Researcher: The target is an FHA domain-containing protein from Micrococcales.

Target sequence: MSASYTVGRSPQADIHVDDEYASPLHARLYQDDAGQVWVEDLASTNGTFVNDVRAPLGTPVRVGPGDTVRVGRTALPWRP

Starting minibinder: MSELDRRLERMGFSPSDSREETRRRLRRHARRTRRTYRRLKRNPKQRALRQFVASILREYRRLLRAVEAQ

Co-folded model of the target and the binder:
């Protein structure tokens, strides 16, 4: 089972974002066995976006170098 | 609006916050992100996720340096 890392406003989140528009535990990031990185929205209030496309609830979305993940108003860019 | 203010806003920080408040929050974010990055370094199977988290940490550190130089 691959470890996952939470993104959110909570002090308990692994990647903390100080953003009133982010849920306390907003999304999770993980890497699968094939080496791909994924983000999954955790039923956030305002949604999780990859390159401005909303990640469907319950559907992990692939994230790669050059992509930007957005939670609330906070952009988390992947700059290789 | 300054370039620093735009960079802060993109990362979820209000340009209306005091400099002291912004600095404190950036230090906290960088510290927590560094902790997570260190955990990822211990597992060679997590290389791609480590690279993403390193990118986030680099942005927080860049912003913190810019705020502290003001």
């Amino acid at each position: 089972m691959s470890a996952s890392y939470t993104v959110g406003r909570s002090p308990q989140a692994d990647i903390h974002v100080d953003d009133e528009y982010a849920s306390p535990l907003h999304a999770r990031l993980y890497q699968d066995d094939a080496g791909q990185v994924w983000v999954e929205d955790l039923a956030s209030t305002n949604g999780t976006f990859v390159n401005d496309v909303r990640a469907p609830l319950g559907t992990p979305v692939r994230v790669g170098p050059g992509d930007t993940v957005r939670v609330g108003r906070t952009a988390l860019p992947w700059r290789p | 609006m300054s370039e620093l203010d735009r960079r802060l806003e993109r990362m979820g920080f209000s340009p209306s916050d005091s400099r002291e408040e912004t600095r404190r929050r950036l230090r906290r974010h960088a510290r927590r992100t560094r902790r997570t990055y260190r955990r990822l370094k211990r597992n060679p199977k997590q290389r791609a996720l480590r690279q993403f988290v390193a990118s986030i940490l680099r942005e927080y550190r860049r912003l913190l340096r810019a705020v502290e130089a003001q």

Modeller: Every structure and effect here comes from a computed prediction of the interface, not from measurement.

Researcher: What does the binder substitution F52I do?

Modeller: It is predicted to be deleterious. F52, on helix 3, nestles among the target's L29, V69, L76 and W78, whereas isoleucine reaches only W78, probably too short to fill this hydrophobic patch. The starting design remains the template.

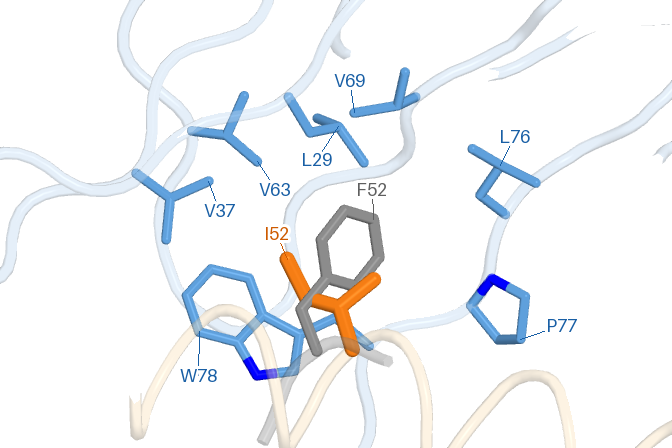
F52I near target L29, V69, L76 and W78, with the old side chain gray, the new one orange and target residues blue. The close-ups each come from a single predicted structure, whose polar contacts are dashed; the text follows the consensus of the predictions, so the two can differ.

Researcher: And H29G, R32K, R47S and F52L together?

Modeller: They are predicted to be neutral and are not kept. On helix 2, G29 loses most contact with target H16 to D18, while K32 retains target P11 and H16. On helix 3, S47 loses a backbone hydrogen bond to target Q31. L52 still meets target L29, which may help explain why this set fares better than F52I.

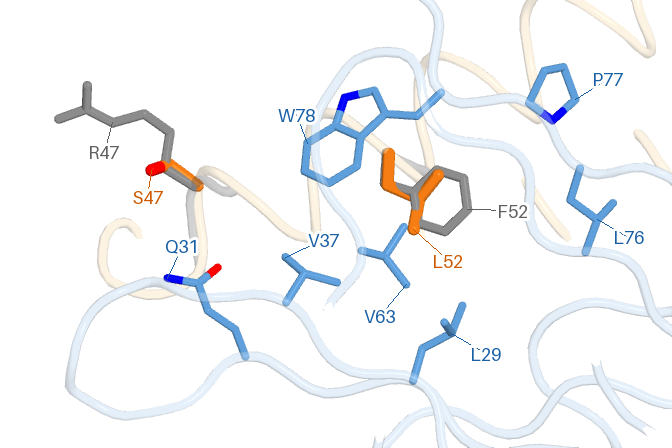
F52L and R47S with target L29, Q31 and W78.

Researcher: What about H29N alone?

Modeller: The modelled interface improves, making this the template. Histidine lay against target H16, V17 and D18, which asparagine only grazes, and binder Q46 gains a hydrogen bond to target Y5. A smaller residue may ease crowding, though the contacts don't establish that.

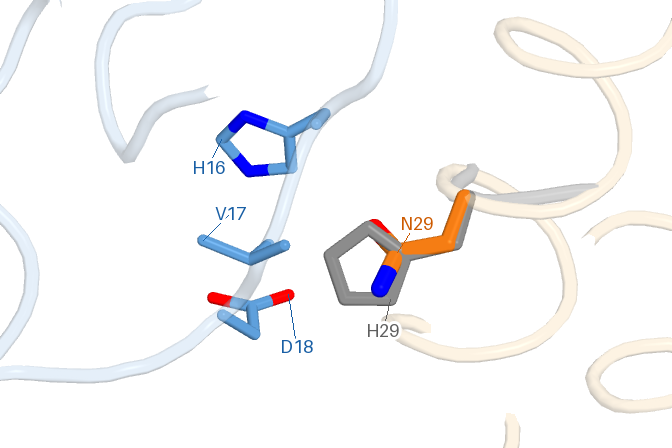
H29N beside target H16, V17 and D18.

Researcher: How do K45S and L49M fare?

Modeller: Predicted binding is about the same, so the template stays. Loop residue 45 bonds to target Q31 through its backbone, which serine preserves. On helix 3, methionine keeps leucine's contacts with target Y5, L29, Y30 and V37, suggesting either hydrophobic side chain fits.

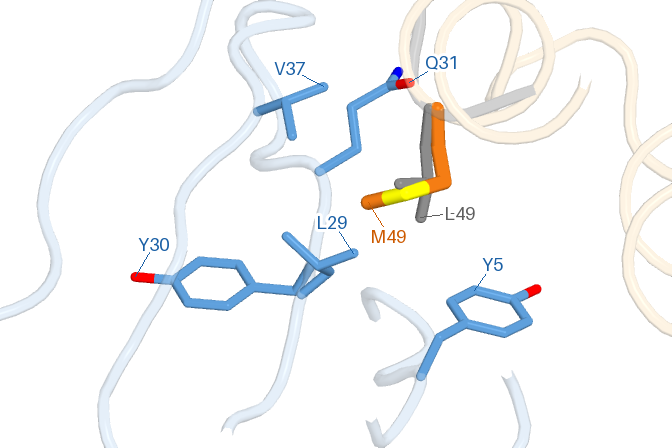
L49M among target Y5, L29, Y30, Q31 and V37.

Researcher: What happens when R47E reverses a charge?

Modeller: It is predicted to be harmless, without displacing the template. Either residue only brushes target Q31, so charge seems unimportant here.

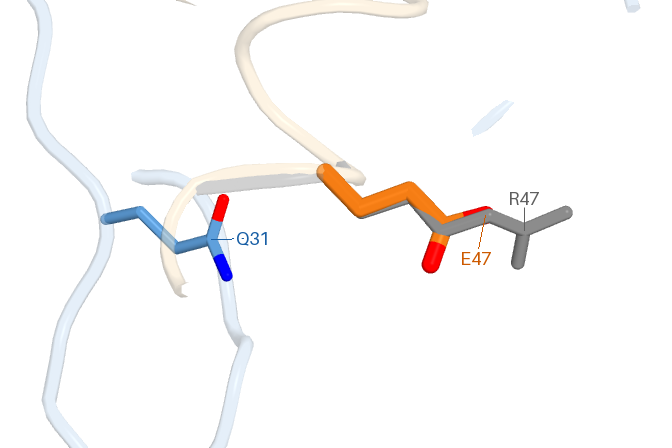
R47E next to target Q31.

Researcher: And the trial with N29H, R32K, T36V and R58E?

Modeller: Predicted binding is weaker, and the set is dropped. H29 again rests on target H16 and D18, but K32 leaves H16. V36 cannot make threonine's hydrogen bond to the target's D14 backbone, and E58, on helix 3, loses the bond to its R79 backbone. Binder R28's salt bridge to target D18 also goes. No single substitution can be blamed.

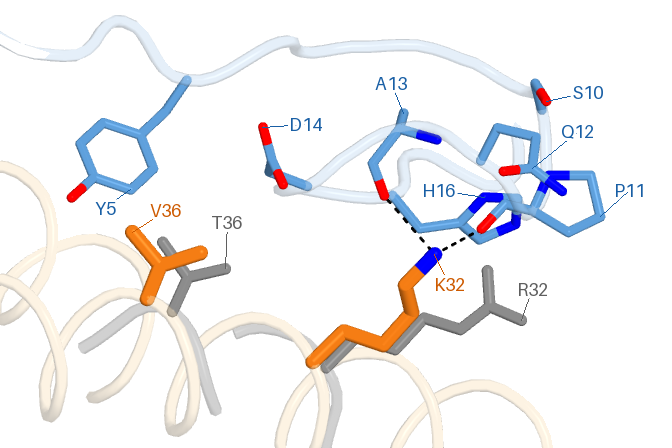
R32K and T36V with target Y5, P11, A13, D14 and H16.

Researcher: What comes of R25F with L49Q?

Modeller: This variant is far less likely to bind, by the model, and is discarded. It has no reliable placement, so its contacts are unknown. R25F removes helix 2's R25 salt bridge to target D18, and L49Q puts a polar amide where leucine met a hydrophobic surface. Either could be responsible.

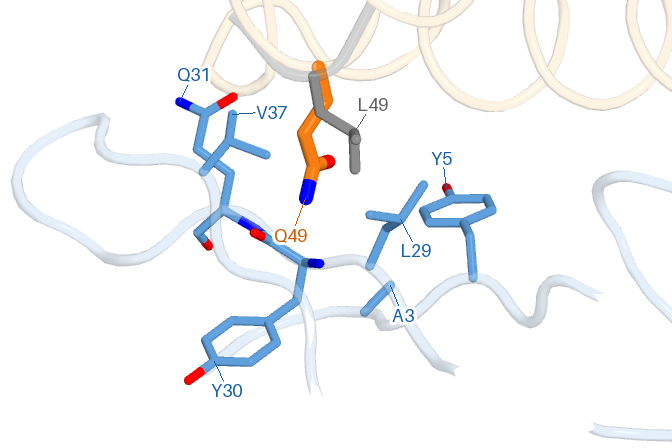
L49Q, overlaid on the template's pose, with target Y5, L29, Y30 and V37.

Researcher: What does L40Y do?

Modeller: The modelled interface deteriorates, so leucine stays. Both residues lean on target Y5 from helix 2, and the variant even adds contacts elsewhere, leaving the result unexplained.

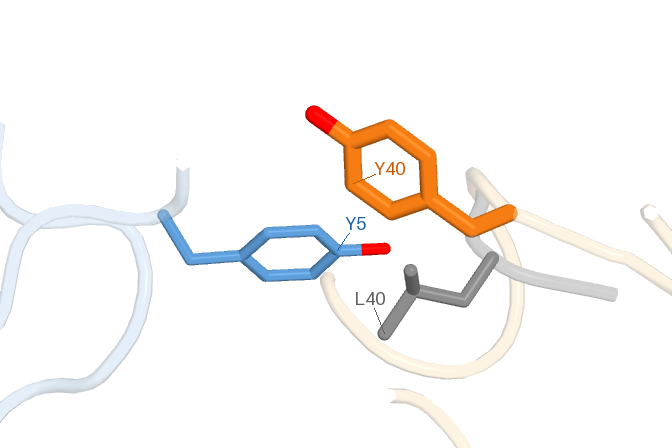
L40Y beside target Y5.

Researcher: And A48F?

Modeller: It is predicted to be neutral and is not adopted. This helix 3 position keeps its backbone bond to target Q31, and the ring adds contact with target Q31, G35 and W78. Binder Q46 loses its bond to target Y5, possibly offsetting that.

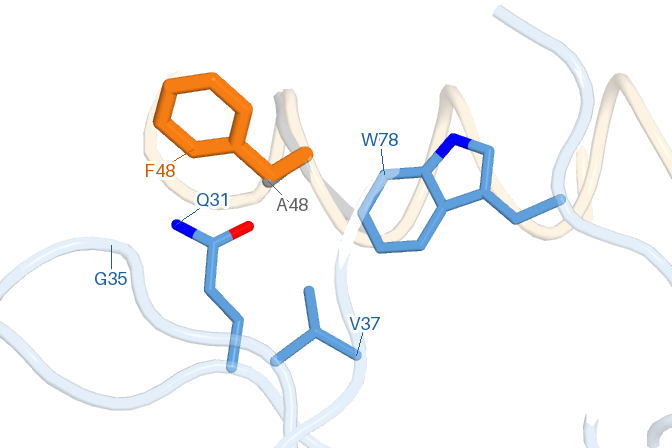
A48F with target Q31, G35 and W78.

Researcher: How about R7L and Q46N?

Modeller: The modelled interface holds level, and the template is unchanged. Position 7, on helix 1, has no lasting target contact either way. In the loop, the shorter N46 gives up the hydrogen bond to target Y5, which suggests that bond is dispensable.

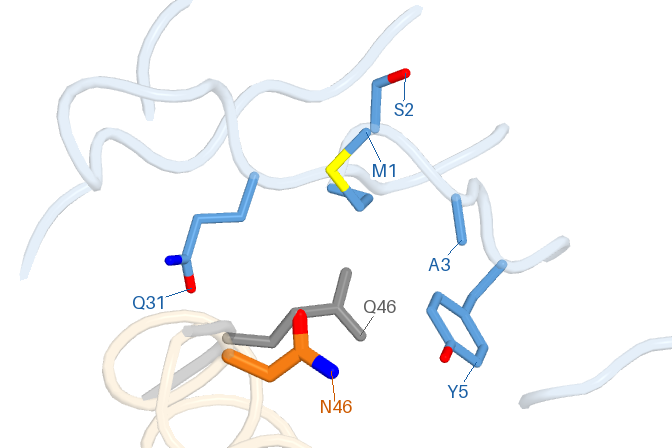
Q46N near target A3, Y5 and Q31.

Researcher: What is the effect of N29Y?

Modeller: It is predicted to be harmful, so asparagine stays. Tyrosine presses against target H16 and D18, while binder R32 loses its hold on the former and R28 its salt bridge to the latter. Histidine also trails asparagine here, so a ring may get in its neighbours' way.

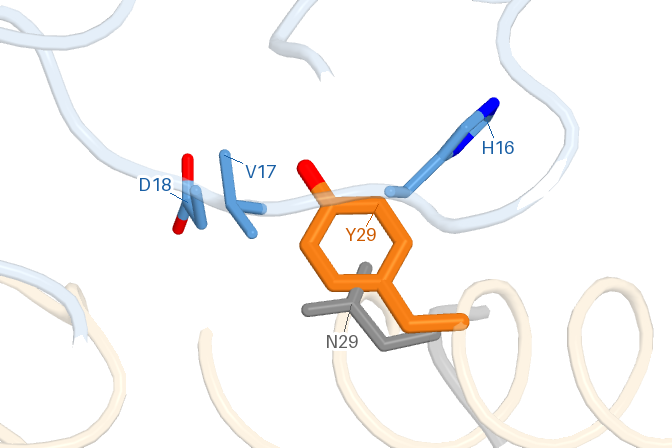
N29Y beside target H16, V17 and D18.

Researcher: And D17W with Q51G?

Modeller: Predicted binding is stronger, and both enter the template. Binder loop residue D17 had no stable contact, but tryptophan reaches target D18. On helix 3, glycine gives up most of glutamine's contact with target W78. The tryptophan's added surface is a plausible cause, but the trial doesn't separate the two.

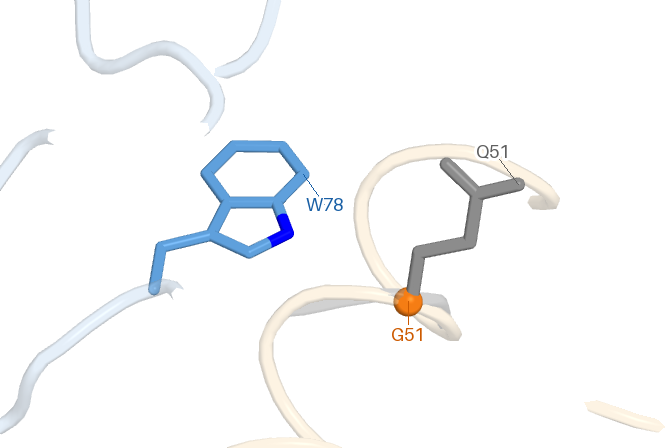
Q51G next to target W78.

Researcher: What does A48F do on this template?

Modeller: Again it is predicted to be neutral, and alanine stays. The ring touches target Q31 and G35, and the backbone bond persists. Extra bulk here apparently adds little.

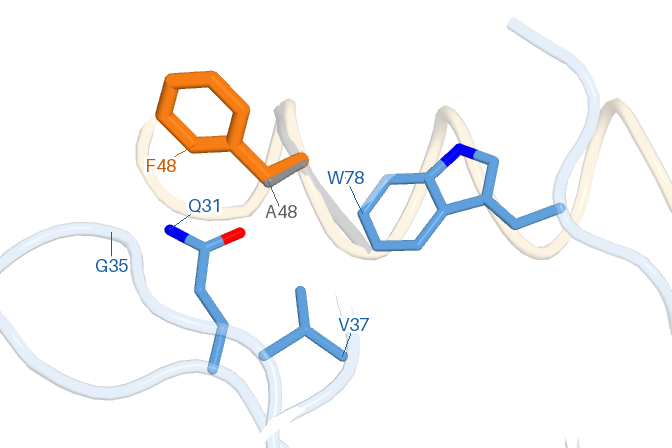
A48F near target Q31, G35, V37 and W78.

Researcher: What about R32I, L49G, E59D and Y60R?

Modeller: The modelled interface deteriorates sharply, and none is kept. Glycine makes backbone bonds but loses all of leucine's packing against target Y5, L29, Y30 and V37. I32 still touches target H16, without the hydrogen bond. On helix 3, D59 keeps the salt bridge to target R79, and R60 the bond to the target's H16 backbone. The emptied hydrophobic site is the likeliest cause, though it isn't isolated.

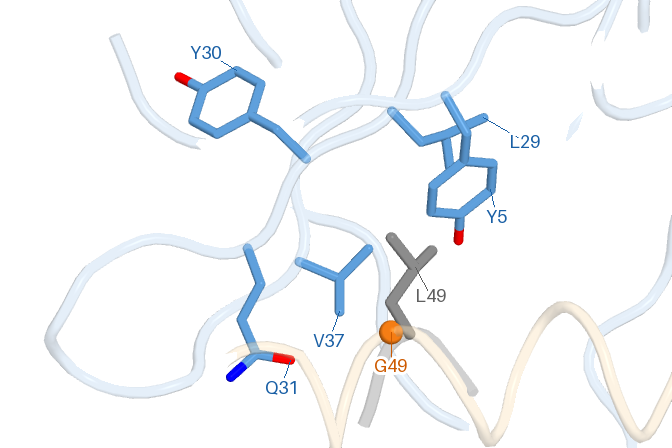
L49G among target Y5, L29, Y30, Q31 and V37.

Researcher: And A66G?

Modeller: Predicted binding is essentially unchanged, and the template stands. Neither residue at this helix 3 position engages the target.

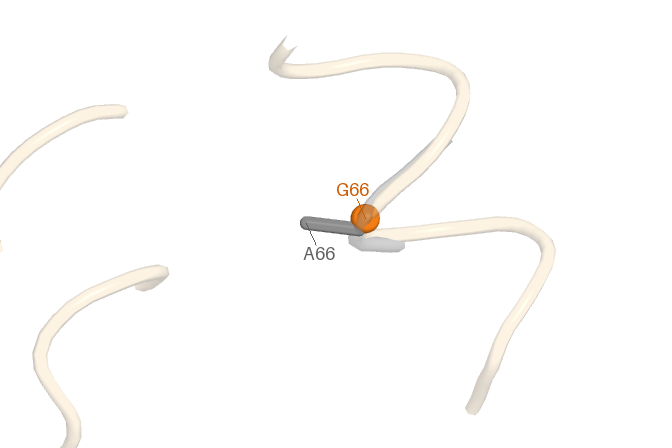
A66G, with no target residue near enough to draw.

Researcher: How do P15L, R27K, R32S and T36V fare?

Modeller: Together they are predicted to be beneficial and join the template. Loop position 15 and helix 2 position 27 remain off the interface. S32 trades arginine's contacts with target P11 and H16 for a bond to H16's backbone, and binder N29 gains bonds to that backbone and to target D18. V36 loses the bond to target D14 but adds contact with target I15. The small serine may let helix 2 settle closer, although no substitution can be credited alone.

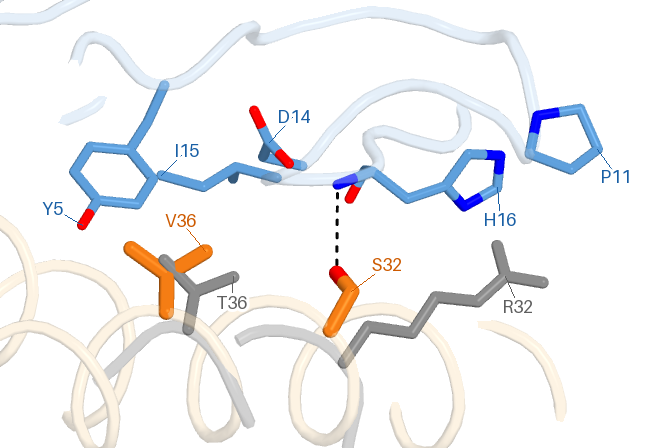
T36V and R32S with target Y5, P11, D14, I15 and H16.

Researcher: Which design comes out best overall?

Modeller: The one carrying P15L, D17W, R27K, H29N, R32S, T36V and Q51G. Its predicted binding is far stronger than the starting design's, and its interface is modelled with confidence.

Final sequence: MSELDRRLERMGFSLSWSREETRRRLKRNARSTRRVYRRLKRNPKQRALRGFVASILREYRRLLRAVEAQ

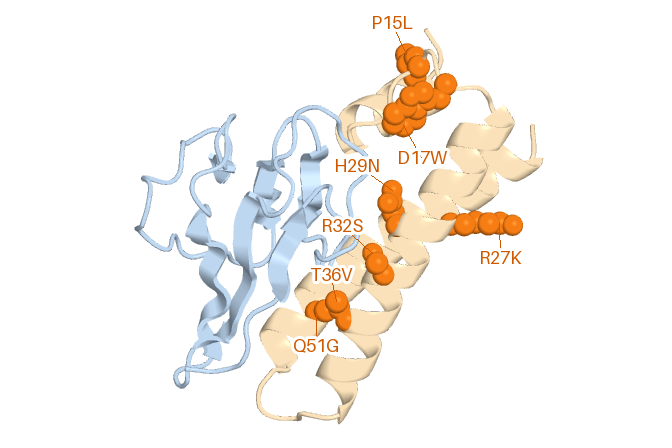
The final complex, with the target pale blue, the binder pale orange and side chains that differ from the start as orange spheres.

Researcher: What does this target want from a binder?

Modeller: The predictions favor hydrophobic anchors on helix 3: leucine or methionine at 49 against target Y5, L29, Y30 and V37, and phenylalanine at 52 against target L29, V69, L76 and W78. Along the target's D14 to D18 loop, they favor asparagine at binder position 29, with R25 and R28 pairing with target D18 and R39 with target D14. Binder W17, S32 and V36 also suit this loop, though each is supported only in combination.

They disfavor rings at binder position 29, tyrosine at 40 and isoleucine at 52. Both of the largest predicted setbacks include losing the hydrophobic side chain at 49, so that is the change most worth avoiding.